Our target was a Fur family transcriptional regulator from Erysipelotrichaceae, or possibly one domain of it: MRKSSKQRDMIMNYMYGACEHVSAEQIFKDLNASGQKISLATVYRNLNILVEMNEIKKIAHSNEGYRYDITCRPHYHLHCIKCDRIVDLEIPYDEELQKMLIAKSGLAISSHSVMAEGVCEKCAGKKK

The starting binder was a nanobody of 118 residues: QVQLVESGGGLVQAGGSLRLSCAASRSISSNTIWGWYRQAPGKQRELVADISPKGRTYYADSVKGRFTIARDNAKNTAYLQMNSLKPEDTAVYYCNALNTDYPGRELWGQGTQVTVSS

Predicted starting complex, target first:
């Protein structure tokens, strides 16, 4: 009974746009108002899959039920010293570095980012 | 084991009405989304309607205005009122119950036949 990836992508795209805590009811309402056709059960099924995949978090029960949060983690970047462009690095967010920053500083640090200096793939010539 | 039992299907002439019922064999969570699906011969199962714990509903375009989903939490039962029936509504109708706290543990009924003659 695996659902179409289109419906899961639709929910993911909505959540990235909102980047805040949202309820399944709000997702259902907003997607259908935008012209999508998605049932309540389908929203809940896909949210469950996304939670199990660790792509989103299910936030503790409140007086209005559960809310869901997508992690809007910063991408790491490379500044190319040859062409001056900024490109995305395909490097997973370093959770251990995040923990170390909090531990060493004693501050409530919510996130971090990295800007590396170097030469981009196009300016290096051979690699994609 | 909780089972869902559909009833109310049968043969009806076009333009007629039927009311389907789905009862859970034991008490289930009020945080359940009830749904009705149908499958015609040679076709994929499709959603007809669902209803949230708070009563918000969704209907397939093909049944809007003719079908009404309802729930009775005290009886652990969902209903589908089908009016202005058409031959293309002929299918096996399945009840579904999905727990919003644990959506991976949804339940399905065995189905009830609805046949609409022209």
């Amino acid at each position: 009974m695996r659902k179409s990836s289109k419906q899961r992508d639709m929910i993911m795209n909505y959540m990235y746009g909102a980047c805040e805590h949202v309820s399944a009811e709000q997702i259902f309402k907003d997607l259908n108002a935008s012209g999508q056709k998605i049932s309540l059960a389908t929203v809940y099924r896909n949210l469950n899959i996304l939670v199990e995949m660790n792509e989103i978090k299910k936030i503790a029960h409140s007086n209005e039920g559960y809310r869901y949060d997508i992690t809007c983690r910063p991408h790491y970047h490379l500044h190319c010293i040859k062409c001056d462009r900024i490109v995305d690095l395909e490097i997973p967010y370093d959770e251990e570095l995040q923990k170390m920053l909090i531990a060493k500083s004693g501050l409530a640090i919510s996130s971090h980012s990295v800007m590396a200096e170097g030469v981009c793939e196009k300016c290096a010539g051979k690699k994609k | 084991q909780v089972q869902l039992v559909e009833s109310g299907g049968g043969l009806v002439q076009a333009g007629g009405s039927l009311r389907l019922s789905c009862a859970a064999s034991r008490s289930i969570s009020s945080n359940t989304i009830w749904g009705w699906y149908r499958q015609a011969p040679g076709k994929q199962r499709e959603l007809v309607a669902d209803i949230s714990p708070k009563g918000r509903t969704y209907y397939a375009d093909s049944v809007k205005g003719r079908f009404t989903i309802a729930r009775d939490n005290a009886k652990n039962t969902a209903y589908l009122q089908m009016n202005s029936l058409k031959p293309e509504d002929t299918a096996v109708y399945y009840c579904n119950a999905l727990n919003t706290d644990y959506p991976g543990r949804e339940l399905w009924g065995q189905g009830t036949q609805v046949t609409v003659s022209s």

The site lay mostly on the target's helices, which presented Glu25, Phe28, Leu40, Ala41, Tyr44 and Arg45. A loop supplied Lys37, Ile38 and Ser39, and strands added Lys58 and Tyr66. The nanobody's CDR2 faced the area around Phe28 and Ser39, CDR1 lay over Leu40 and Tyr44, and CDR3 spanned Tyr44, Arg45 and Tyr66. Numbering runs sequentially along each chain, with no antibody scheme.

Every structure and outcome here was computed, and none has been tested by experiment. Each variant was made from the best nanobody so far, the working design, and compared with it.

We began in CDR3, where introducing T100I gave an improvement in predicted binding. Threonine had rested against the target's Tyr44, whereas isoleucine reached Tyr66 as well, and the binder's Asp101 gained a hydrogen bond to Tyr66. A larger, nonpolar side chain plausibly suited those aromatic rings, although the binder's Leu98 left the target's Arg45 and Asp101 lost its backbone hydrogen bond to Lys58. This became the working design.

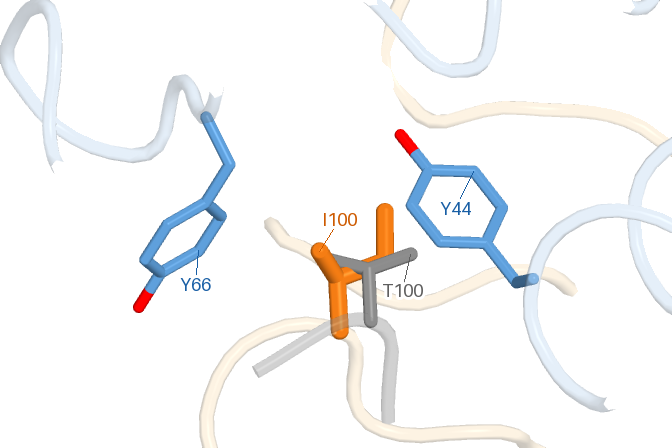
T100I beside Tyr44 and Tyr66, with the old side chain in gray, the new one in orange and the target's residues in blue. Each close-up shows one of several predicted models, with close polar atoms joined by dashes; a bond that most other predictions lack is treated as absent in the text.

With that design as the baseline, S52F and Y58W in CDR2 sharply lowered predicted affinity. The binder's Ser52 had hydrogen bonded to the target's Glu25 and touched Leu40, while its Tyr58 had lain along Phe28, Asn32 and the loop from Lys37 to Ser39. The variant could not be placed reliably on the target. Crowding seemed likely, but either enlargement could have been responsible, and we kept neither.

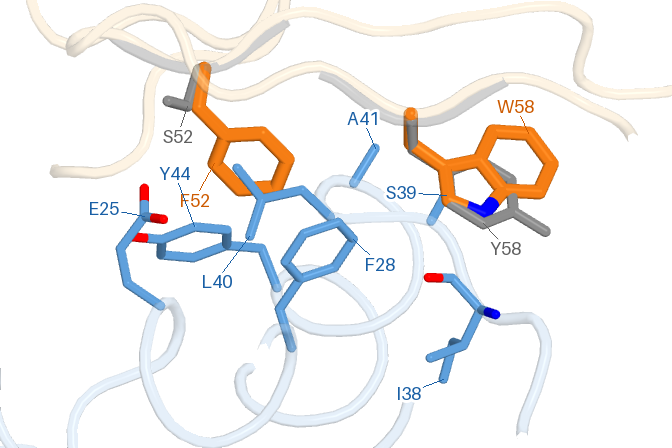
S52F and Y58W laid onto the earlier pose, near the target's Glu25, Phe28, Ser39 and Leu40.

Next came I100V, and its predicted consequence for complex formation was a loss. Valine still touched the target's Tyr44 and Tyr66, and its backbone hydrogen bonded to Lys58. Elsewhere, though, the binder's Ile33 left Leu40 and its Tyr58 left Asn32. Being one carbon shorter, valine may have filled the space less well, so isoleucine stayed.

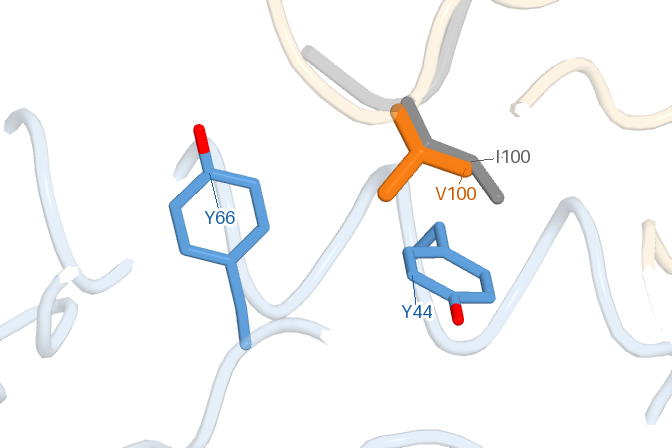
I100V with the target's Tyr44 and Tyr66.

The pair T32V and Y58F improved predicted affinity. Position 32, in CDR1, made no lasting target contact before or after. At position 58, phenylalanine let go of the target's Asn32 but held Phe28, Lys37, Ile38 and Ser39, suggesting that the tyrosine hydroxyl was dispensable. The binder's Leu98 also returned to Arg45. We could not divide the credit, and both mutations entered the working design.

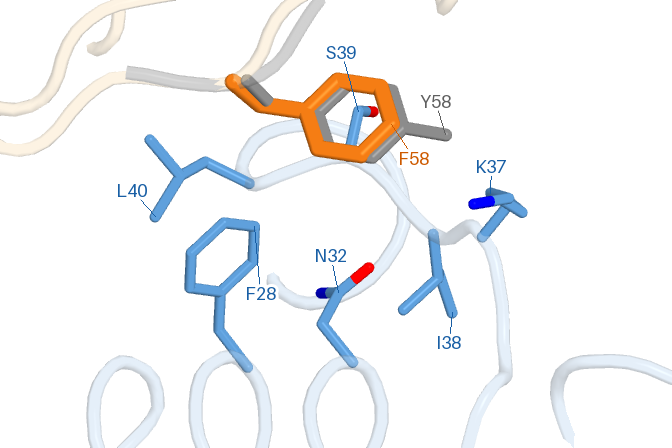
Y58F among the target's Phe28, Asn32, Lys37, Ile38 and Ser39.

D50S, when placed in the working design, shifted predicted binding very unfavorably. This CDR2 aspartate had hydrogen bonded to the target's Ser39 and to the backbone of Leu40 and Ala41. A carboxylate is well suited to the exposed backbone amides at the start of a helix, and serine probably lacked the reach and charge to stand in. No dependable complex emerged, and Asp50 stayed.

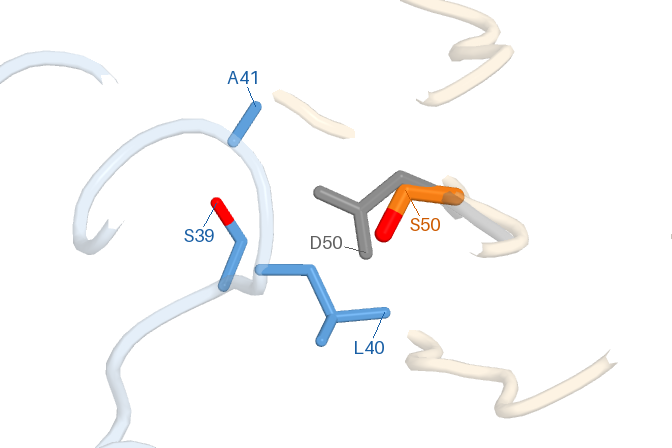
D50S laid onto the earlier pose, with the target's Ser39, Leu40 and Ala41.

Set against the working design, T57V was predicted to be about equivalent. Threonine and valine alike only grazed the target's Phe28 and Leu40, so exchanging a hydroxyl for a methyl at this CDR2 position presumably had little to act on. We kept threonine.

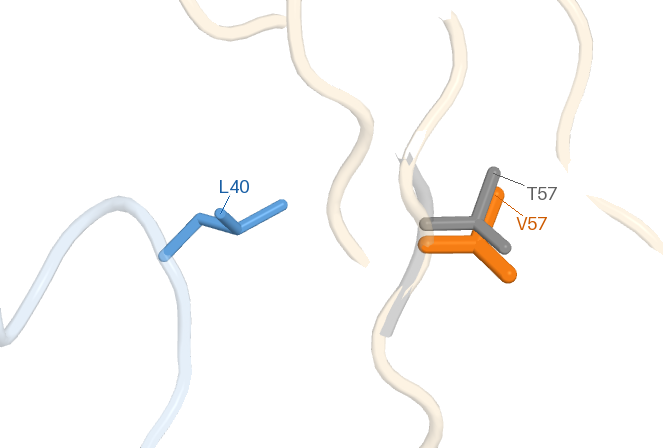
T57V near the target's Leu40.

Introducing N31D in CDR1 brought a decline in predicted binding. Asparagine had leaned on the target's Glu64 and hydrogen bonded to its backbone. Aspartate held no stable contact, and the binder's Ile100 also slipped off Tyr66. The likely trouble was that aspartate gave up the amide's hydrogen bond donor while bringing negative charge near a glutamate. Asn31 remained.

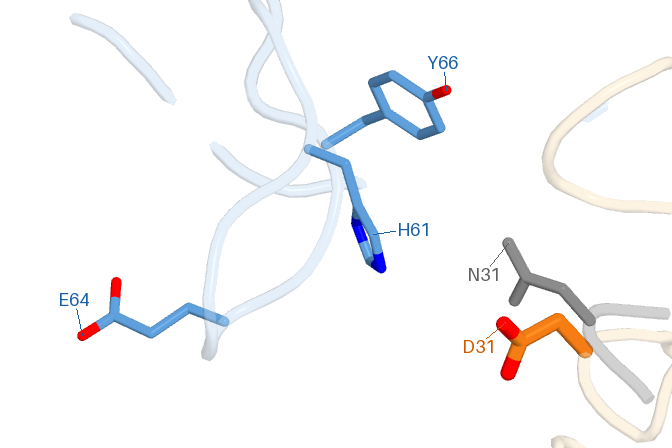
N31D with the target's His61, Glu64 and Tyr66.

Relative to the working design, I100L lowered predicted affinity. Leucine kept the target's Tyr44 but lost Tyr66 and the backbone hydrogen bond to Lys58 that isoleucine was by then making. The binder's Asn31 also left Glu64, and its Ser52 left Leu40. Because these side chains are isomers, the result pointed to shape, with isoleucine's earlier branch apparently fitting better. We retained it.

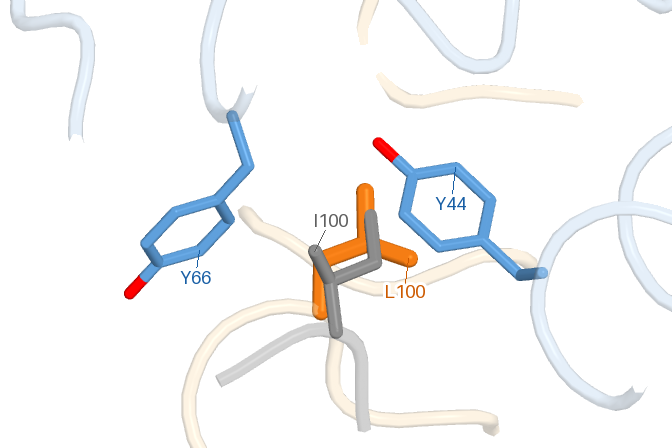
I100L beside the target's Tyr44 and Tyr66.

For D101F, one step along CDR3, the computed consequence was a loss. Aspartate had hydrogen bonded to the target's Tyr66, whereas phenylalanine spread across His61, Gly65 and Tyr66. The binder's Lys54 gained a salt bridge to Glu64, but Asn31 lost its hold there, and Ile100 lost its bond to Lys58. The added surface apparently did not repay the missing hydrogen bonds, and we kept aspartate.

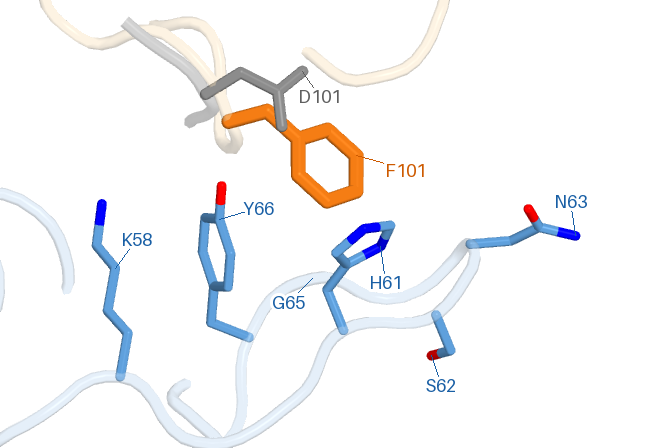
D101F near the target's Lys58, His61, Gly65 and Tyr66.

S30H left predicted affinity essentially as it was. Serine, in CDR1, had only brushed the target's Glu64, and histidine found no regular partner. This position seemed to lie at the margin of the interface, and the mutation was not adopted.

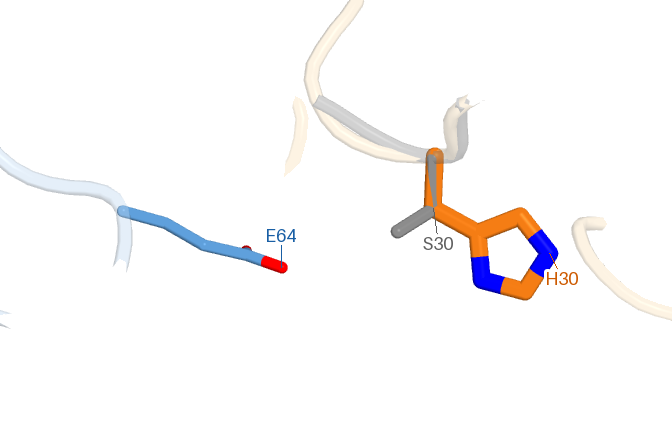
S30H with the target's Glu64.

T57I, placed in the working design, left modelled binding about where it had been. Isoleucine skimmed the target's Phe28 and Leu40 just as threonine had, so the extra hydrocarbon found little to bury. The binder's Asn31 lost its contacts with Glu64 at no evident cost, which cautioned against leaning too hard on that interaction. Thr57 stayed.

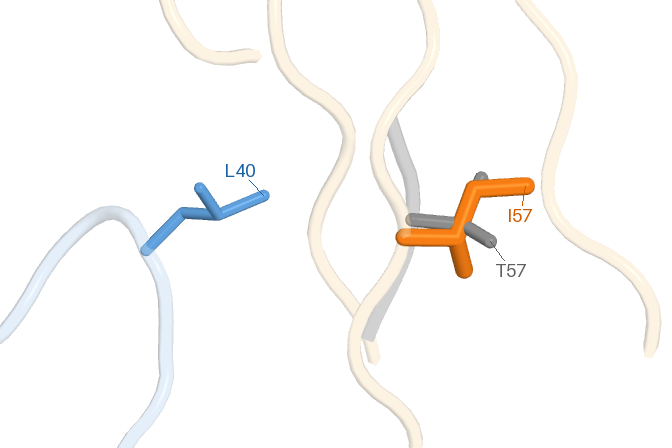
T57I beside the target's Leu40.

I100V together with E106A, compared with the working design, was predicted to be far weaker. Valine now touched only the target's Tyr44, and alanine removed the salt bridge from CDR3 to Arg45. The binder's Asn96 also lost its hydrogen bond to Arg45, Ile33 left Ala41, and Asp101 traded its bond to Tyr66 for a backbone bond to Lys58. Valine alone had cost less in an earlier background, which suggested, without isolating it, a role for Glu106. Neither mutation was kept.

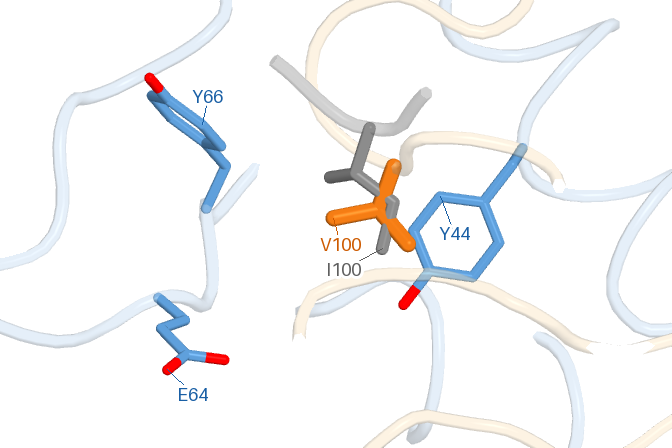
I100V, from the variant also carrying E106A, with the target's Tyr44, Glu64 and Tyr66.

Introducing R56L in CDR2 produced an improvement in predicted binding. Arginine had formed a salt bridge with the target's Glu25, but had also put its positive charge close to Lys29. Leucine covered the same Glu25, Phe28, Lys29 and Leu40 without any charge. Relief from repulsion, along with a nonpolar partner for Phe28 and Leu40, probably outweighed the lost salt bridge. This became the working design.

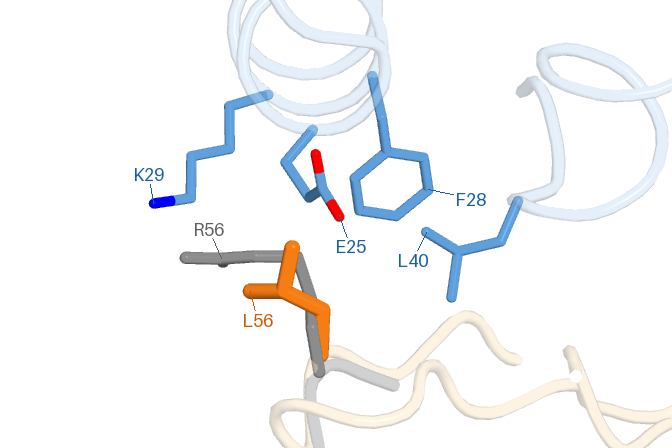
R56L among the target's Glu25, Phe28, Lys29 and Leu40.

From that new baseline, D50Y with D101S greatly lowered predicted affinity, and the complex could no longer be modelled with confidence. Tyrosine put a bulky ring where the carboxylate had engaged the target's Ser39, Leu40 and Ala41, while serine replaced the aspartate bonded to Tyr66. The earlier D50S result made position 50 a strong suspect, though both changes may have contributed. We discarded the pair.

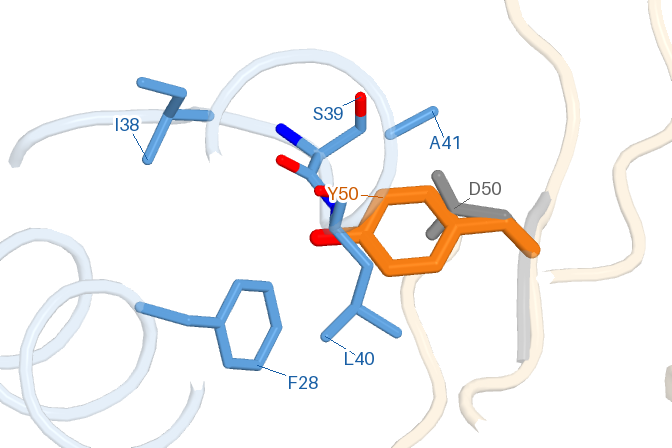
D50Y, from the variant also carrying D101S, laid onto the earlier pose near the target's Phe28, Ser39, Leu40 and Ala41.

Then came D50G with L98I, whose predicted consequence was a large loss. Glycine left no side chain to bond with the target's Ser39 or the neighboring backbone, and isoleucine reshaped a CDR3 residue that had rested on Ala41 and Arg45. With no trustworthy structure, we could not judge L98I separately, and the working design stood.

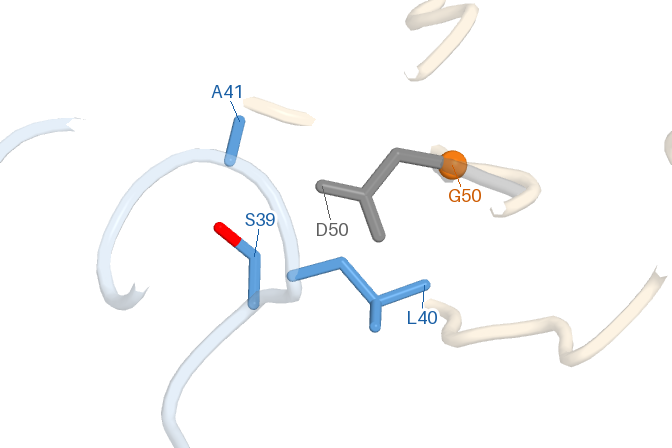
D50G, from the variant also carrying L98I, laid onto the earlier pose with the target's Ser39, Leu40 and Ala41.

D50L, on its own, severely weakened predicted affinity and left the binding geometry uncertain. Leucine branches much as aspartate does, but its side chain cannot accept hydrogen bonds from the target's Ser39 or the backbone of Leu40 and Ala41. That suggested the position needed polar chemistry and that shape was not enough. Asp50 was retained.

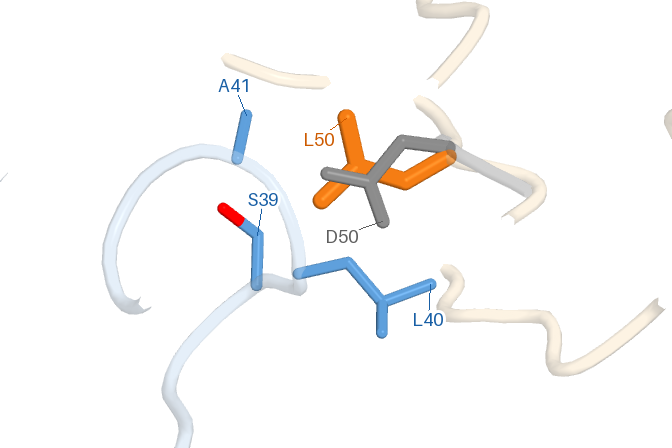
D50L laid onto the earlier pose, beside the target's Ser39, Leu40 and Ala41.

I33P and I51V, placed in the working design, shifted predicted binding unfavorably. Ile33, in CDR1, had covered the target's Leu40, Ala41 and Tyr44, while proline reached only Tyr44. Position 51, in CDR2, hardly met Leu40 either way. The binder gained contacts with Glu25 and Tyr44, but its Leu47 and Asp50 let go of Ser39, and Leu56 left Leu40. Proline looked the likelier cause, although the pairing left that open. We kept neither.

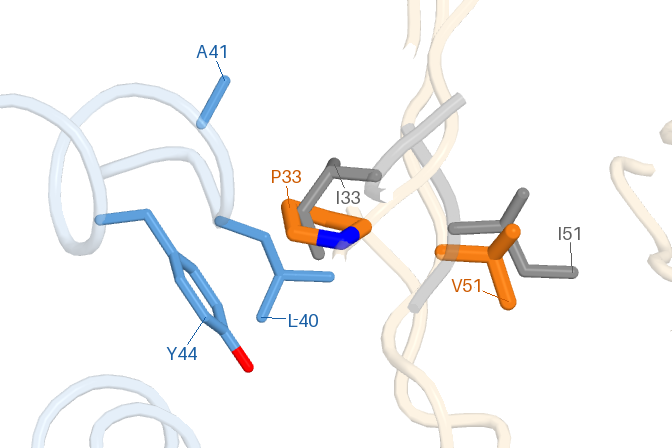
I33P and I51V with the target's Leu40, Ala41 and Tyr44.

N31K with I33M, against the working design, was predicted to be much weaker. Lysine lost asparagine's hold on the target's Glu64 and only glanced off His61 and Asn63, while methionine kept all of isoleucine's partners. The binder's Asp101 gained a backbone bond to Lys58, but Asp50 and Ser52 drew away from Leu40, and Leu98 from Ala41. These changes hinted at a looser fit without fully explaining so large a drop. The pair was set aside.

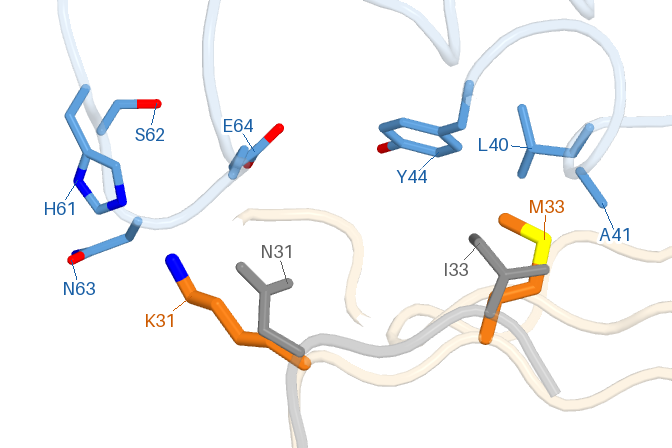
N31K and I33M near the target's Leu40, Ala41, Tyr44, His61, Asn63 and Glu64.

The best design overall therefore carried T32V, R56L, Y58F and T100I. It was predicted to bind far better than the starting nanobody, with a confidently modelled interface.

Its sequence was: QVQLVESGGGLVQAGGSLRLSCAASRSISSNVIWGWYRQAPGKQRELVADISPKGLTFYADSVKGRFTIARDNAKNTAYLQMNSLKPEDTAVYYCNALNIDYPGRELWGQGTQVTVSS

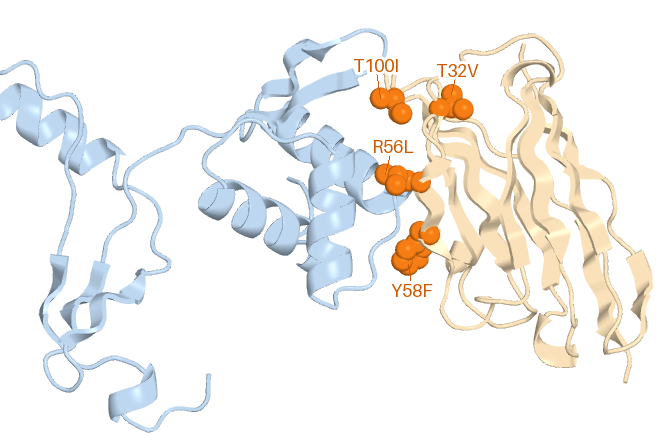
The whole final complex, with the target in pale blue, the binder in pale orange and the side chains that differ from the start as orange spheres.

So what did this target want from a binder? Above all, the predictions favored aspartate at binder position 50, hydrogen bonded to the target's Ser39 and the backbone of Leu40 and Ala41. Every variant that replaced it fared far worse.

Around that anchor, they favored well-fitted nonpolar side chains on the binder: isoleucine at 100 against the target's Tyr44 and Tyr66, and leucine at 56 against Phe28 and Leu40. Phenylalanine at 58, along Phe28 and the adjoining loop, and isoleucine at 33, over Leu40, Ala41 and Tyr44, fitted the same picture, though the evidence came from paired mutations.

They also favored keeping the binder's polar contacts: Asn31 toward the target's Glu64, Asp101 toward Tyr66 and, less directly, Glu106 toward Arg45, which the binder's Tyr37 and Asn96 engaged too. The changes tried at binder positions 30 and 57 made little difference. What the predictions advised against was giving up Asp50, putting positive charge beside the target's Lys29 or negative charge beside its Glu64, enlarging binder positions 52 and 58 together, and treating valine or leucine as a substitute for Ile100.